Antibody Fv variants against a Pseudomonadota heavy metal transporter

Target, the heavy metal transporter: MFTLKVSGMTCGGCINAVTRAIQAQDSQAQVQVDLATQLVNLETRLSPELAAQLITDAGFPVSQ

Starting Fv, numbered sequentially along each chain: VH: QVQLVQSGAEVKKPGASVKVSCKAFGYTFTDHVMHWVRQAPGQGLEWVGQILPIDGDTRYAQKFQGRVTMTRDTSISTAYMELSRLRSDDTAVYYCARANNSLPLALDSWGQGTMVTVSS VL: DIQMTQSPSSVSASVGDRVTIACQASQYVHNWLNWYQQRPGKAPQLLIYKVSSLHSGVPSRFSGSGSGTDFTLTINSLQPEDFATYYCQQYYDIPFTFGGGTKLEIK

Structure prediction before any mutation:
Amino acid sequence: MFTLKVSGMTCGGCINAVTRAIQAQDSQAQVQVDLATQLVNLETRLSPELAAQLITDAGFPVSQ
Amino acid sequence: QVQLVQSGAEVKKPGASVKVSCKAFGYTFTDHVMHWVRQAPGQGLEWVGQILPIDGDTRYAQKFQGRVTMTRDTSISTAYMELSRLRSDDTAVYYCARANNSLPLALDSWGQGTMVTVSS
Amino acid sequence: DIQMTQSPSSVSASVGDRVTIACQASQYVHNWLNWYQQRPGKAPQLLIYKVSSLHSGVPSRFSGSGSGTDFTLTINSLQPEDFATYYCQQYYDIPFTFGGGTKLEIK
């Protein structure tokens, strides 16, 4: 389990987009998005580096 | 217990500005997005915008871009909405409302509302 | 902007009746749809979130259904305290627009 700081998440559609980006590569991933803190909590087999890349490619810049 | 307490009613002339405050109690202020929603007399609800209190990031409905500014002071758990260049159709009750922190998102706590009257 | 259209704009019903209120989005909002109740002179209160989940303390006579663009709020066995205006809201994309409201008059 790890946490990424992600920017540009403002809405329910944003939560869906981030979730789909991760679950397309790990269908068993658990994704929790907190819009107030801009944090994404992940339970996944994906490395933090790959997860960050997938979220960035979905249009949401990642910082740590 | 969650409570949002807003500043009192305001009467303004066209062209003026108004700043409404919303003080939060009973939760960690920076953990929840704060929204502003208005309601003209006898009318429905209109979303004005939101602020993320943790960093001050804001999003506004397009019709208010350039006239609205949302700020906050995390040291006193207070959000503010300022609306400038007021006109008569800005007459409304202005509510602050907290988005819940957990999924799904919804406005689960509302302030009592602040009546802003703009009259010539 | 996503437009939310509620119908009817008002409805008159008796205590004990079943009332259904419709909400239609101008584009797909998935399940990011909430319902609020506003009693006269009061701030709105969250009633239902994510289409069908009752907010804490909301009586089970309230229910929500739908998906995508078409949603309904149902009140079974109407009570006198249900006299209010009801609003749907999409939370899918900014601006988070509300329906025009449905005023429920008892009697």

All structures and binding outcomes here are predictions, with no measurements behind them.

1. Light-chain Trp32→Arg is expected to hurt badly. In the starting design, the indole lies against target Gly12 and Ile15, and the residue hydrogen-bonds to the Gly12 backbone and to Asn16. A flexible, charged arginine probably cannot replace that broad, flat surface against the target helix. The variant has no reliably modelled binding mode, and the starting Fv remains the working design.

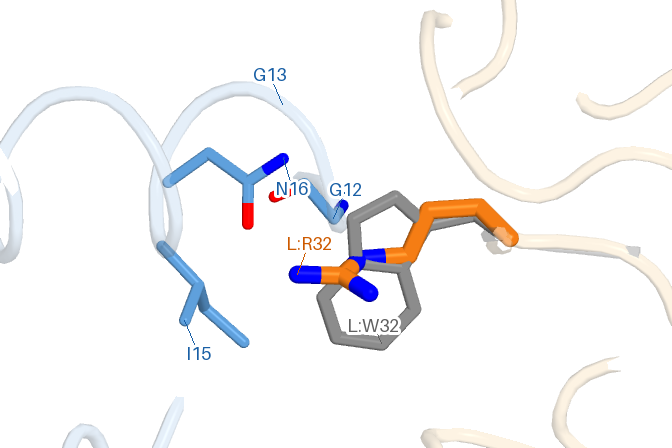
Light-chain Trp32→Arg laid onto the earlier pose near target Gly12, Ile15 and Asn16, with the old side chain gray, the new one orange and target residues blue. In every panel, a dashed line is a polar contact in that particular model; a bond that most other predictions lack is treated as absent in the text.

2. Heavy-chain Val33→Phe scores far below the working design. This CDR-H1 valine rests against target Ala36. A phenyl ring may be too bulky for the space, although the new complex is too uncertain to show a clash.

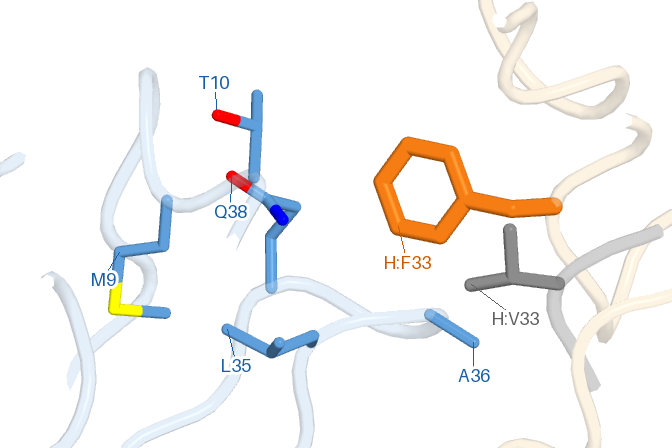
Heavy-chain Val33→Phe with target Thr10, Leu35, Ala36 and Gln38.

3. Heavy-chain Leu105→Tyr with light-chain Trp32→Thr gives a much poorer predicted binder. The CDR-H3 leucine, which touches target Leu35, becomes larger and more polar, while the ring covering target Gly12 and Ile15 disappears. The new contacts cannot be placed with confidence, and either mutation could be responsible.

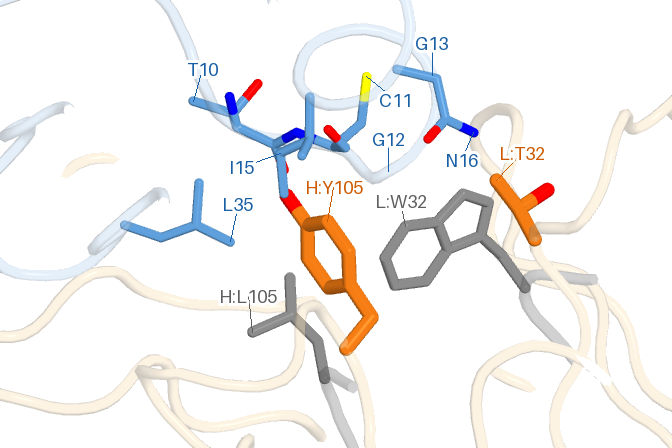
Heavy-chain Leu105→Tyr and light-chain Trp32→Thr with target Gly12, Ile15, Asn16 and Leu35.

4. Light-chain Trp32→Phe is expected to reduce affinity. Phenylalanine keeps an aromatic face but is smaller and has no side-chain hydrogen-bond donor to offer target Gly12 or Asn16. The penalty is milder than with arginine, suggesting that a ring does part of the job, though this variant's pose is also unreliable.

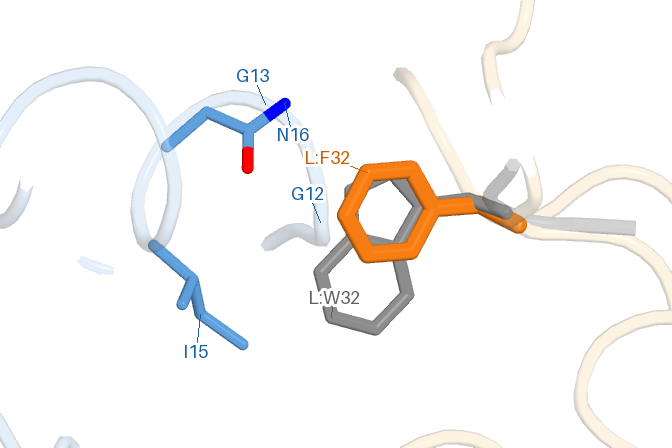
Light-chain Trp32→Phe with target Gly12, Gly13, Ile15 and Asn16.

5. Light-chain Asp93→Pro is predicted to be very harmful. The aspartate only grazes target Cys11, so its own contact does not explain the result. However, light-chain Tyr91 and Tyr92, just before it in CDR-L3, form backbone hydrogen bonds with target Gly12 and Gly13. Proline may distort this stretch, but no dependable pose is available to confirm that.

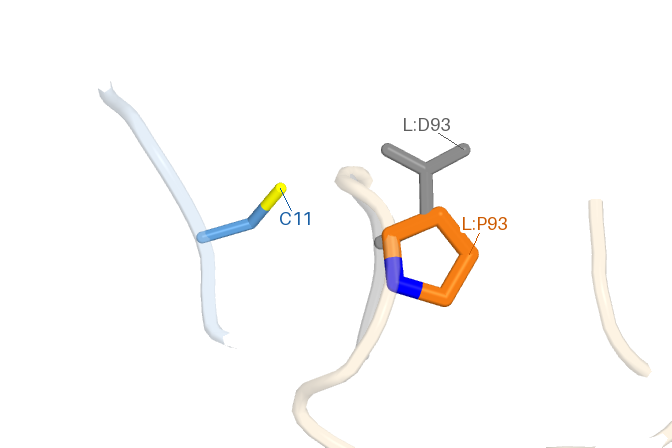
Light-chain Asp93→Pro laid onto the earlier pose beside target Cys11.

6. Light-chain Trp32→Ser and Phe96→Ile together are expected to reduce affinity sharply. Serine is too small to cover target Gly12 and Ile15 as the indole does, and isoleucine replaces the ring against target Cys11 with a branched chain. The binding geometry becomes uncertain, and the cost of the Phe96 mutation cannot be separated out.

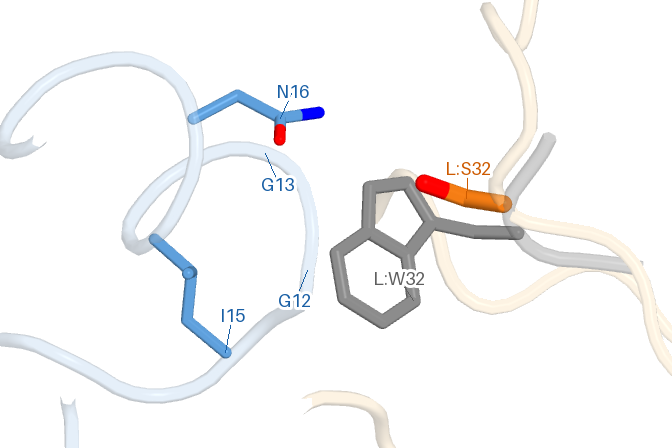
Light-chain Trp32→Ser with target Gly12, Gly13, Ile15 and Asn16.

7. The variant carrying light-chain Tyr92→Asp and Phe96→Leu scores far below the working design. The original CDR-L3 residues lie against target Gly13 and Cys11, respectively. Removing both rings and adding a charge plausibly loosens the fit around the start of the target helix, although the modelled complex is too doubtful to interpret.

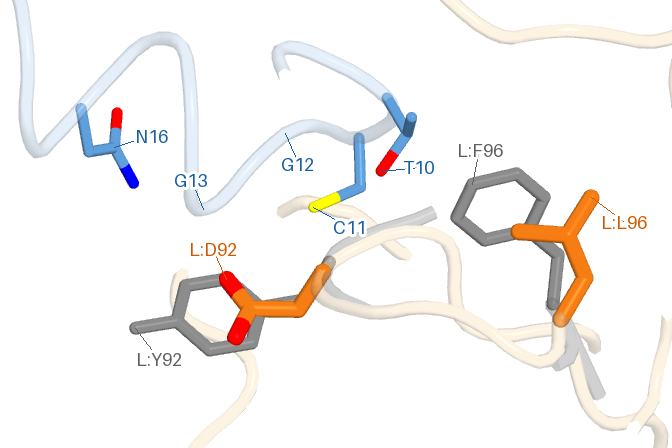
Light-chain Tyr92→Asp and Phe96→Leu with target Cys11, Gly12 and Gly13.

8. Light-chain His30→Asp is expected to enhance affinity greatly. The CDR-L1 histidine hardly reaches target Asn16, whereas aspartate forms a hydrogen bond with it. A carboxylate is a good acceptor for an asparagine amide, which probably turns a marginal contact into a useful one. Asp30 enters the working design.

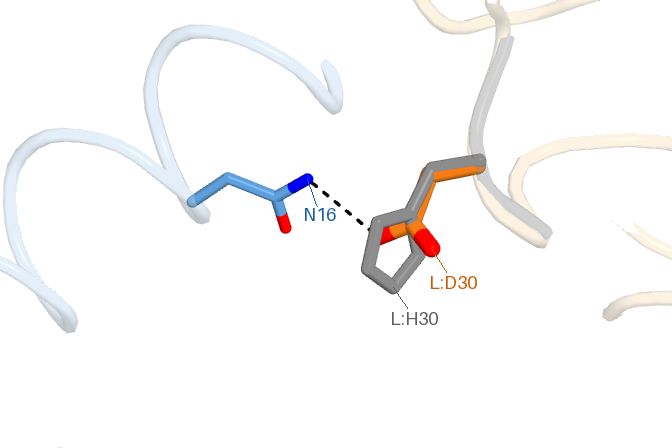
Light-chain His30→Asp beside target Asn16.

9. Heavy-chain Arg59→Tyr with light-chain Tyr91→Ala makes a better predicted binder. Tyr59 sits against target Thr10 as arginine did, but offers a rigid, neutral surface. Ala91 retains the backbone hydrogen bond to target Gly12, which needs no ring. Elsewhere, heavy-chain Val33 gains contact with target Leu35, and light-chain Ile94 loses contact with target Thr10. Neither mutation can be credited alone, and both are carried forward.

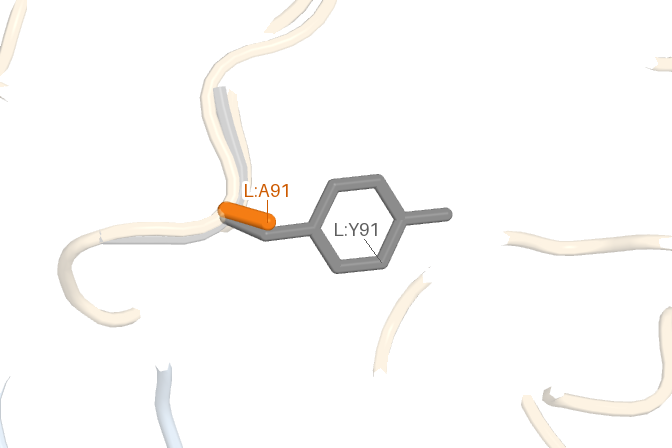
Close-up of light-chain Tyr91→Ala, with no target residue near enough to be drawn.

10. Light-chain Asp30→Leu is expected to hurt. The hydrogen bond to target Asn16 gives way to a glancing contact. Leucine has roughly the shape of aspartate without its polar atoms, which supports the inference that the hydrogen bond is what matters here. Asp30 stays.

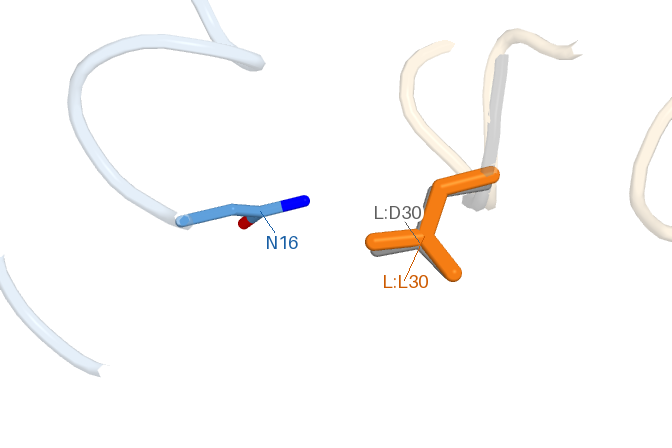
Light-chain Asp30→Leu beside target Asn16.

11. Heavy-chain Val33→Asp is predicted to be strongly harmful. Valine touches target Leu35 and Ala36, while aspartate keeps only Ala36; heavy-chain Leu52 also loses its contact with that alanine. Placing a carboxylate against this nonpolar loop probably strips away its water without supplying a polar partner.

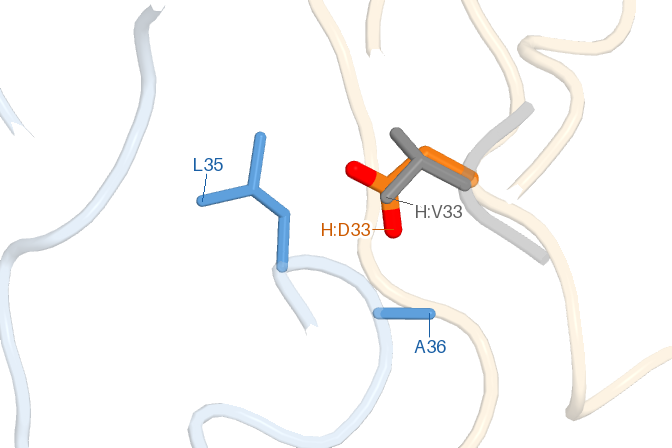
Heavy-chain Val33→Asp with target Leu35 and Ala36.

12. Light-chain Trp32→Phe, now made in the updated working design, again gives a poorer predicted binder. The smaller ring still meets target Gly12 and Asn16, but the hydrogen bonds to them and the packing against Ile15 are gone. Heavy-chain Leu52 also parts from target Ala36. Tryptophan's reach and its hydrogen bonding both seem to contribute, and it is retained.

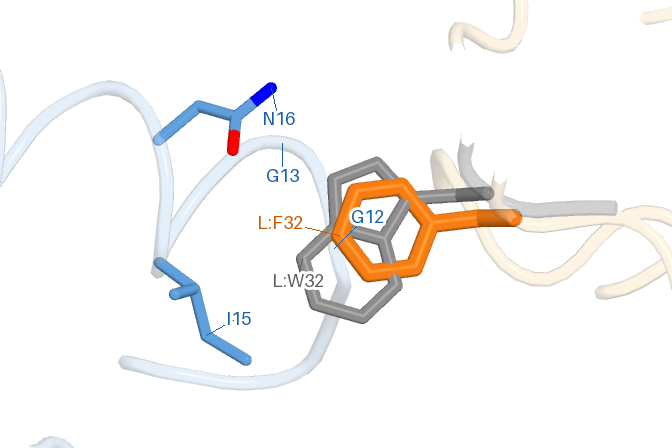
Light-chain Trp32→Phe alongside target Gly12, Gly13, Ile15 and Asn16.

13. Combining heavy-chain Leu105→Asn with light-chain Trp32→Phe is expected to hurt severely. Asn105 trades leucine's packing against target Cys11 and Leu35 for a hydrogen bond to the target Thr10 backbone, and Phe32 holds only target Gly12. Light-chain Tyr92 gains contact with that glycine, but heavy-chain Val33 and Leu52 lose target Leu35 and Ala36, respectively. The drop exceeds that of Trp32→Phe alone, suggesting that the new polar bond does not repay the lost hydrophobic contact.

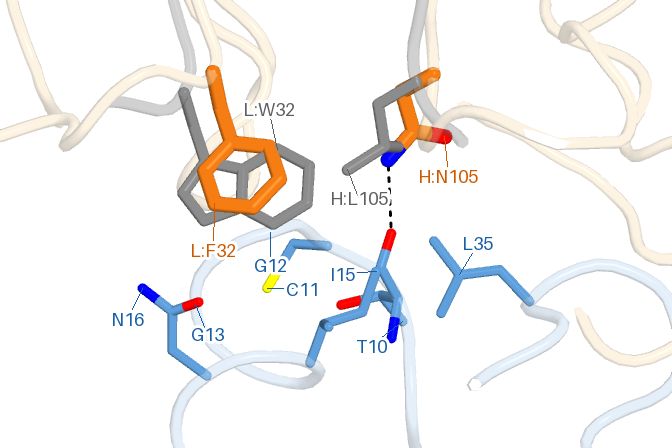
Heavy-chain Leu105→Asn and light-chain Trp32→Phe with target Thr10, Cys11, Gly12 and Leu35.

14. Light-chain Tyr92→Asp scores below the working design. The backbone pairing with target Gly13 survives, and aspartate adds a hydrogen bond to the same glycine's backbone. Tyrosine's packing against it is lost, as is the contact between heavy-chain Leu52 and target Ala36. Glycine leaves the helix backbone exposed, and a ring over that surface appears to be worth more than the extra bond.

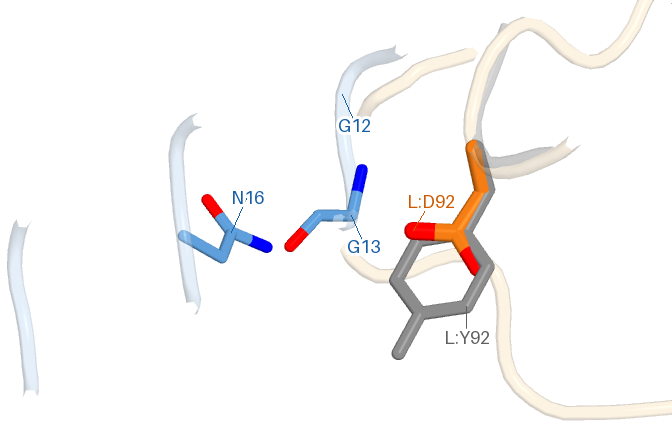
Light-chain Tyr92→Asp with target Gly12, Gly13 and Asn16.

15. Heavy-chain Pro104→Asn is predicted to be helpful. Proline touches target Ile15 and Leu35, while asparagine makes no lasting target contact, so the benefit seems indirect. Heavy-chain Asn101 gains a hydrogen bond to the backbone of target Val33 and packs against target Asp34, and heavy-chain Gln50 now bonds to the target Thr10 backbone. Releasing proline's constraint may let CDR-H3 settle differently. Heavy-chain Leu52 loses target Ala36 here too, so that contact looks dispensable. Asn104 joins the working design.

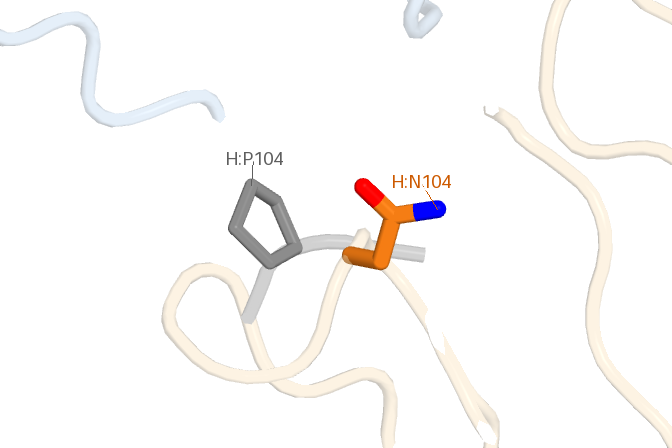
Heavy-chain Pro104→Asn, with the old binder laid onto the new pose and no target residue near enough to be drawn.

16. Heavy-chain Val33→Ser yields a much poorer predicted binder. Where valine fits against target Leu35 and Ala36, serine merely brushes Ala36, and heavy-chain Leu105 loses contact with target Ile15. Taken with the phenylalanine and aspartate variants, this points to a position that needs a compact, nonpolar side chain.

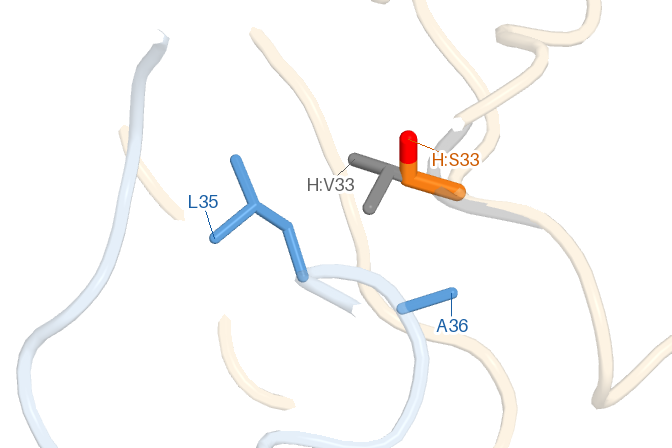
Heavy-chain Val33→Ser with target Leu35 and Ala36.

17. Heavy-chain Leu105→Gly is expected to reduce affinity greatly. Leucine spans target Cys11, Ile15 and Leu35, whereas glycine keeps no stable contact with the target. The hydrogen bond from heavy-chain Gln50 to the target Thr10 backbone also disappears. Removing the side chain probably leaves a hydrophobic gap and may make the loop more mobile, and Leu105 stays.

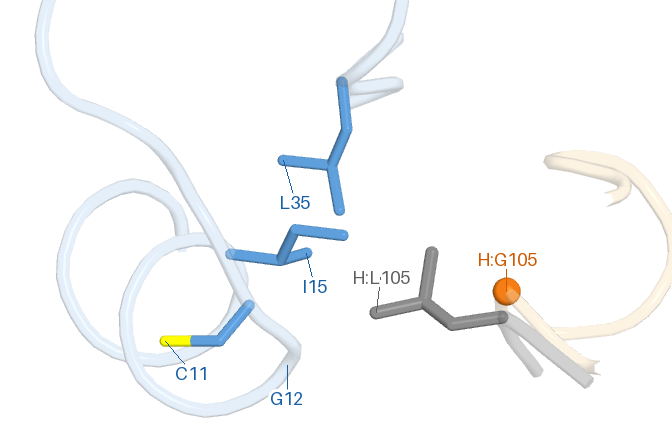
Heavy-chain Leu105→Gly with target Cys11, Gly12, Ile15 and Leu35.

The best design overall is variant 15, which carries heavy-chain Arg59→Tyr and Pro104→Asn with light-chain His30→Asp and Tyr91→Ala. It is a far better predicted binder than the starting Fv, and its interface is modelled with confidence.

Final sequence: VH: QVQLVQSGAEVKKPGASVKVSCKAFGYTFTDHVMHWVRQAPGQGLEWVGQILPIDGDTYYAQKFQGRVTMTRDTSISTAYMELSRLRSDDTAVYYCARANNSLNLALDSWGQGTMVTVSS VL: DIQMTQSPSSVSASVGDRVTIACQASQYVDNWLNWYQQRPGKAPQLLIYKVSSLHSGVPSRFSGSGSGTDFTLTINSLQPEDFATYYCQQAYDIPFTFGGGTKLEIK

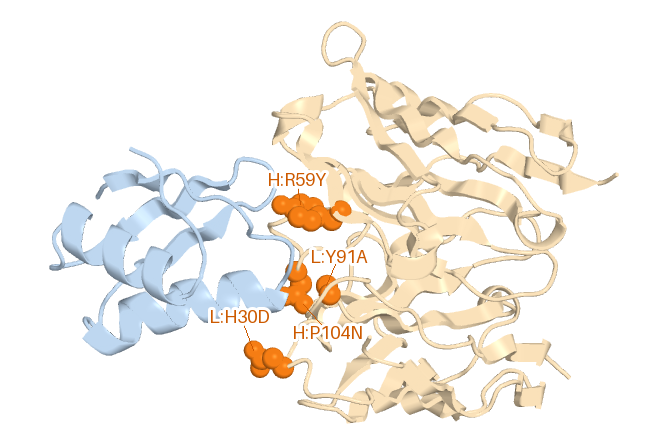
The whole final complex, with the target pale blue, the binder pale orange and side chains that differ from the start shown as orange spheres.

Along the target helix from Gly12 to Asn16, the predictions favor aromatic surfaces combined with well-placed hydrogen bonds. Light-chain position 32 does best with tryptophan, for which even phenylalanine falls short, and position 30 with an aspartate that bonds to target Asn16. Light-chain positions 91 and 92 pair through their backbones with target Gly12 and Gly13; alanine serves at 91, while tyrosine is preferred to aspartate at 92. Light-chain Phe96 covers target Cys11, though its importance is never tested alone.

Around target Cys11, Ile15, Leu35 and Ala36, the predictions favor aliphatic side chains of matching size: leucine at heavy-chain 105 and valine at heavy-chain 33. Asparagine is preferred to proline at heavy-chain 104, apparently because it helps heavy-chain Gln50 and Asn101 reach the target backbone. Heavy-chain Leu52 and Ile54 add packing against target Gln38 and Thr37, respectively, while heavy-chain Tyr59 and light-chain Ile94 both meet target Thr10 in the final model.

The predictions disfavor bulky or polar residues at heavy-chain 33, removal of the side chain at heavy-chain 105, loss of the indole at light-chain 32 and proline at light-chain 93. They also argue against giving up close packing at light-chain 92 or heavy-chain 105 in exchange for a hydrogen bond.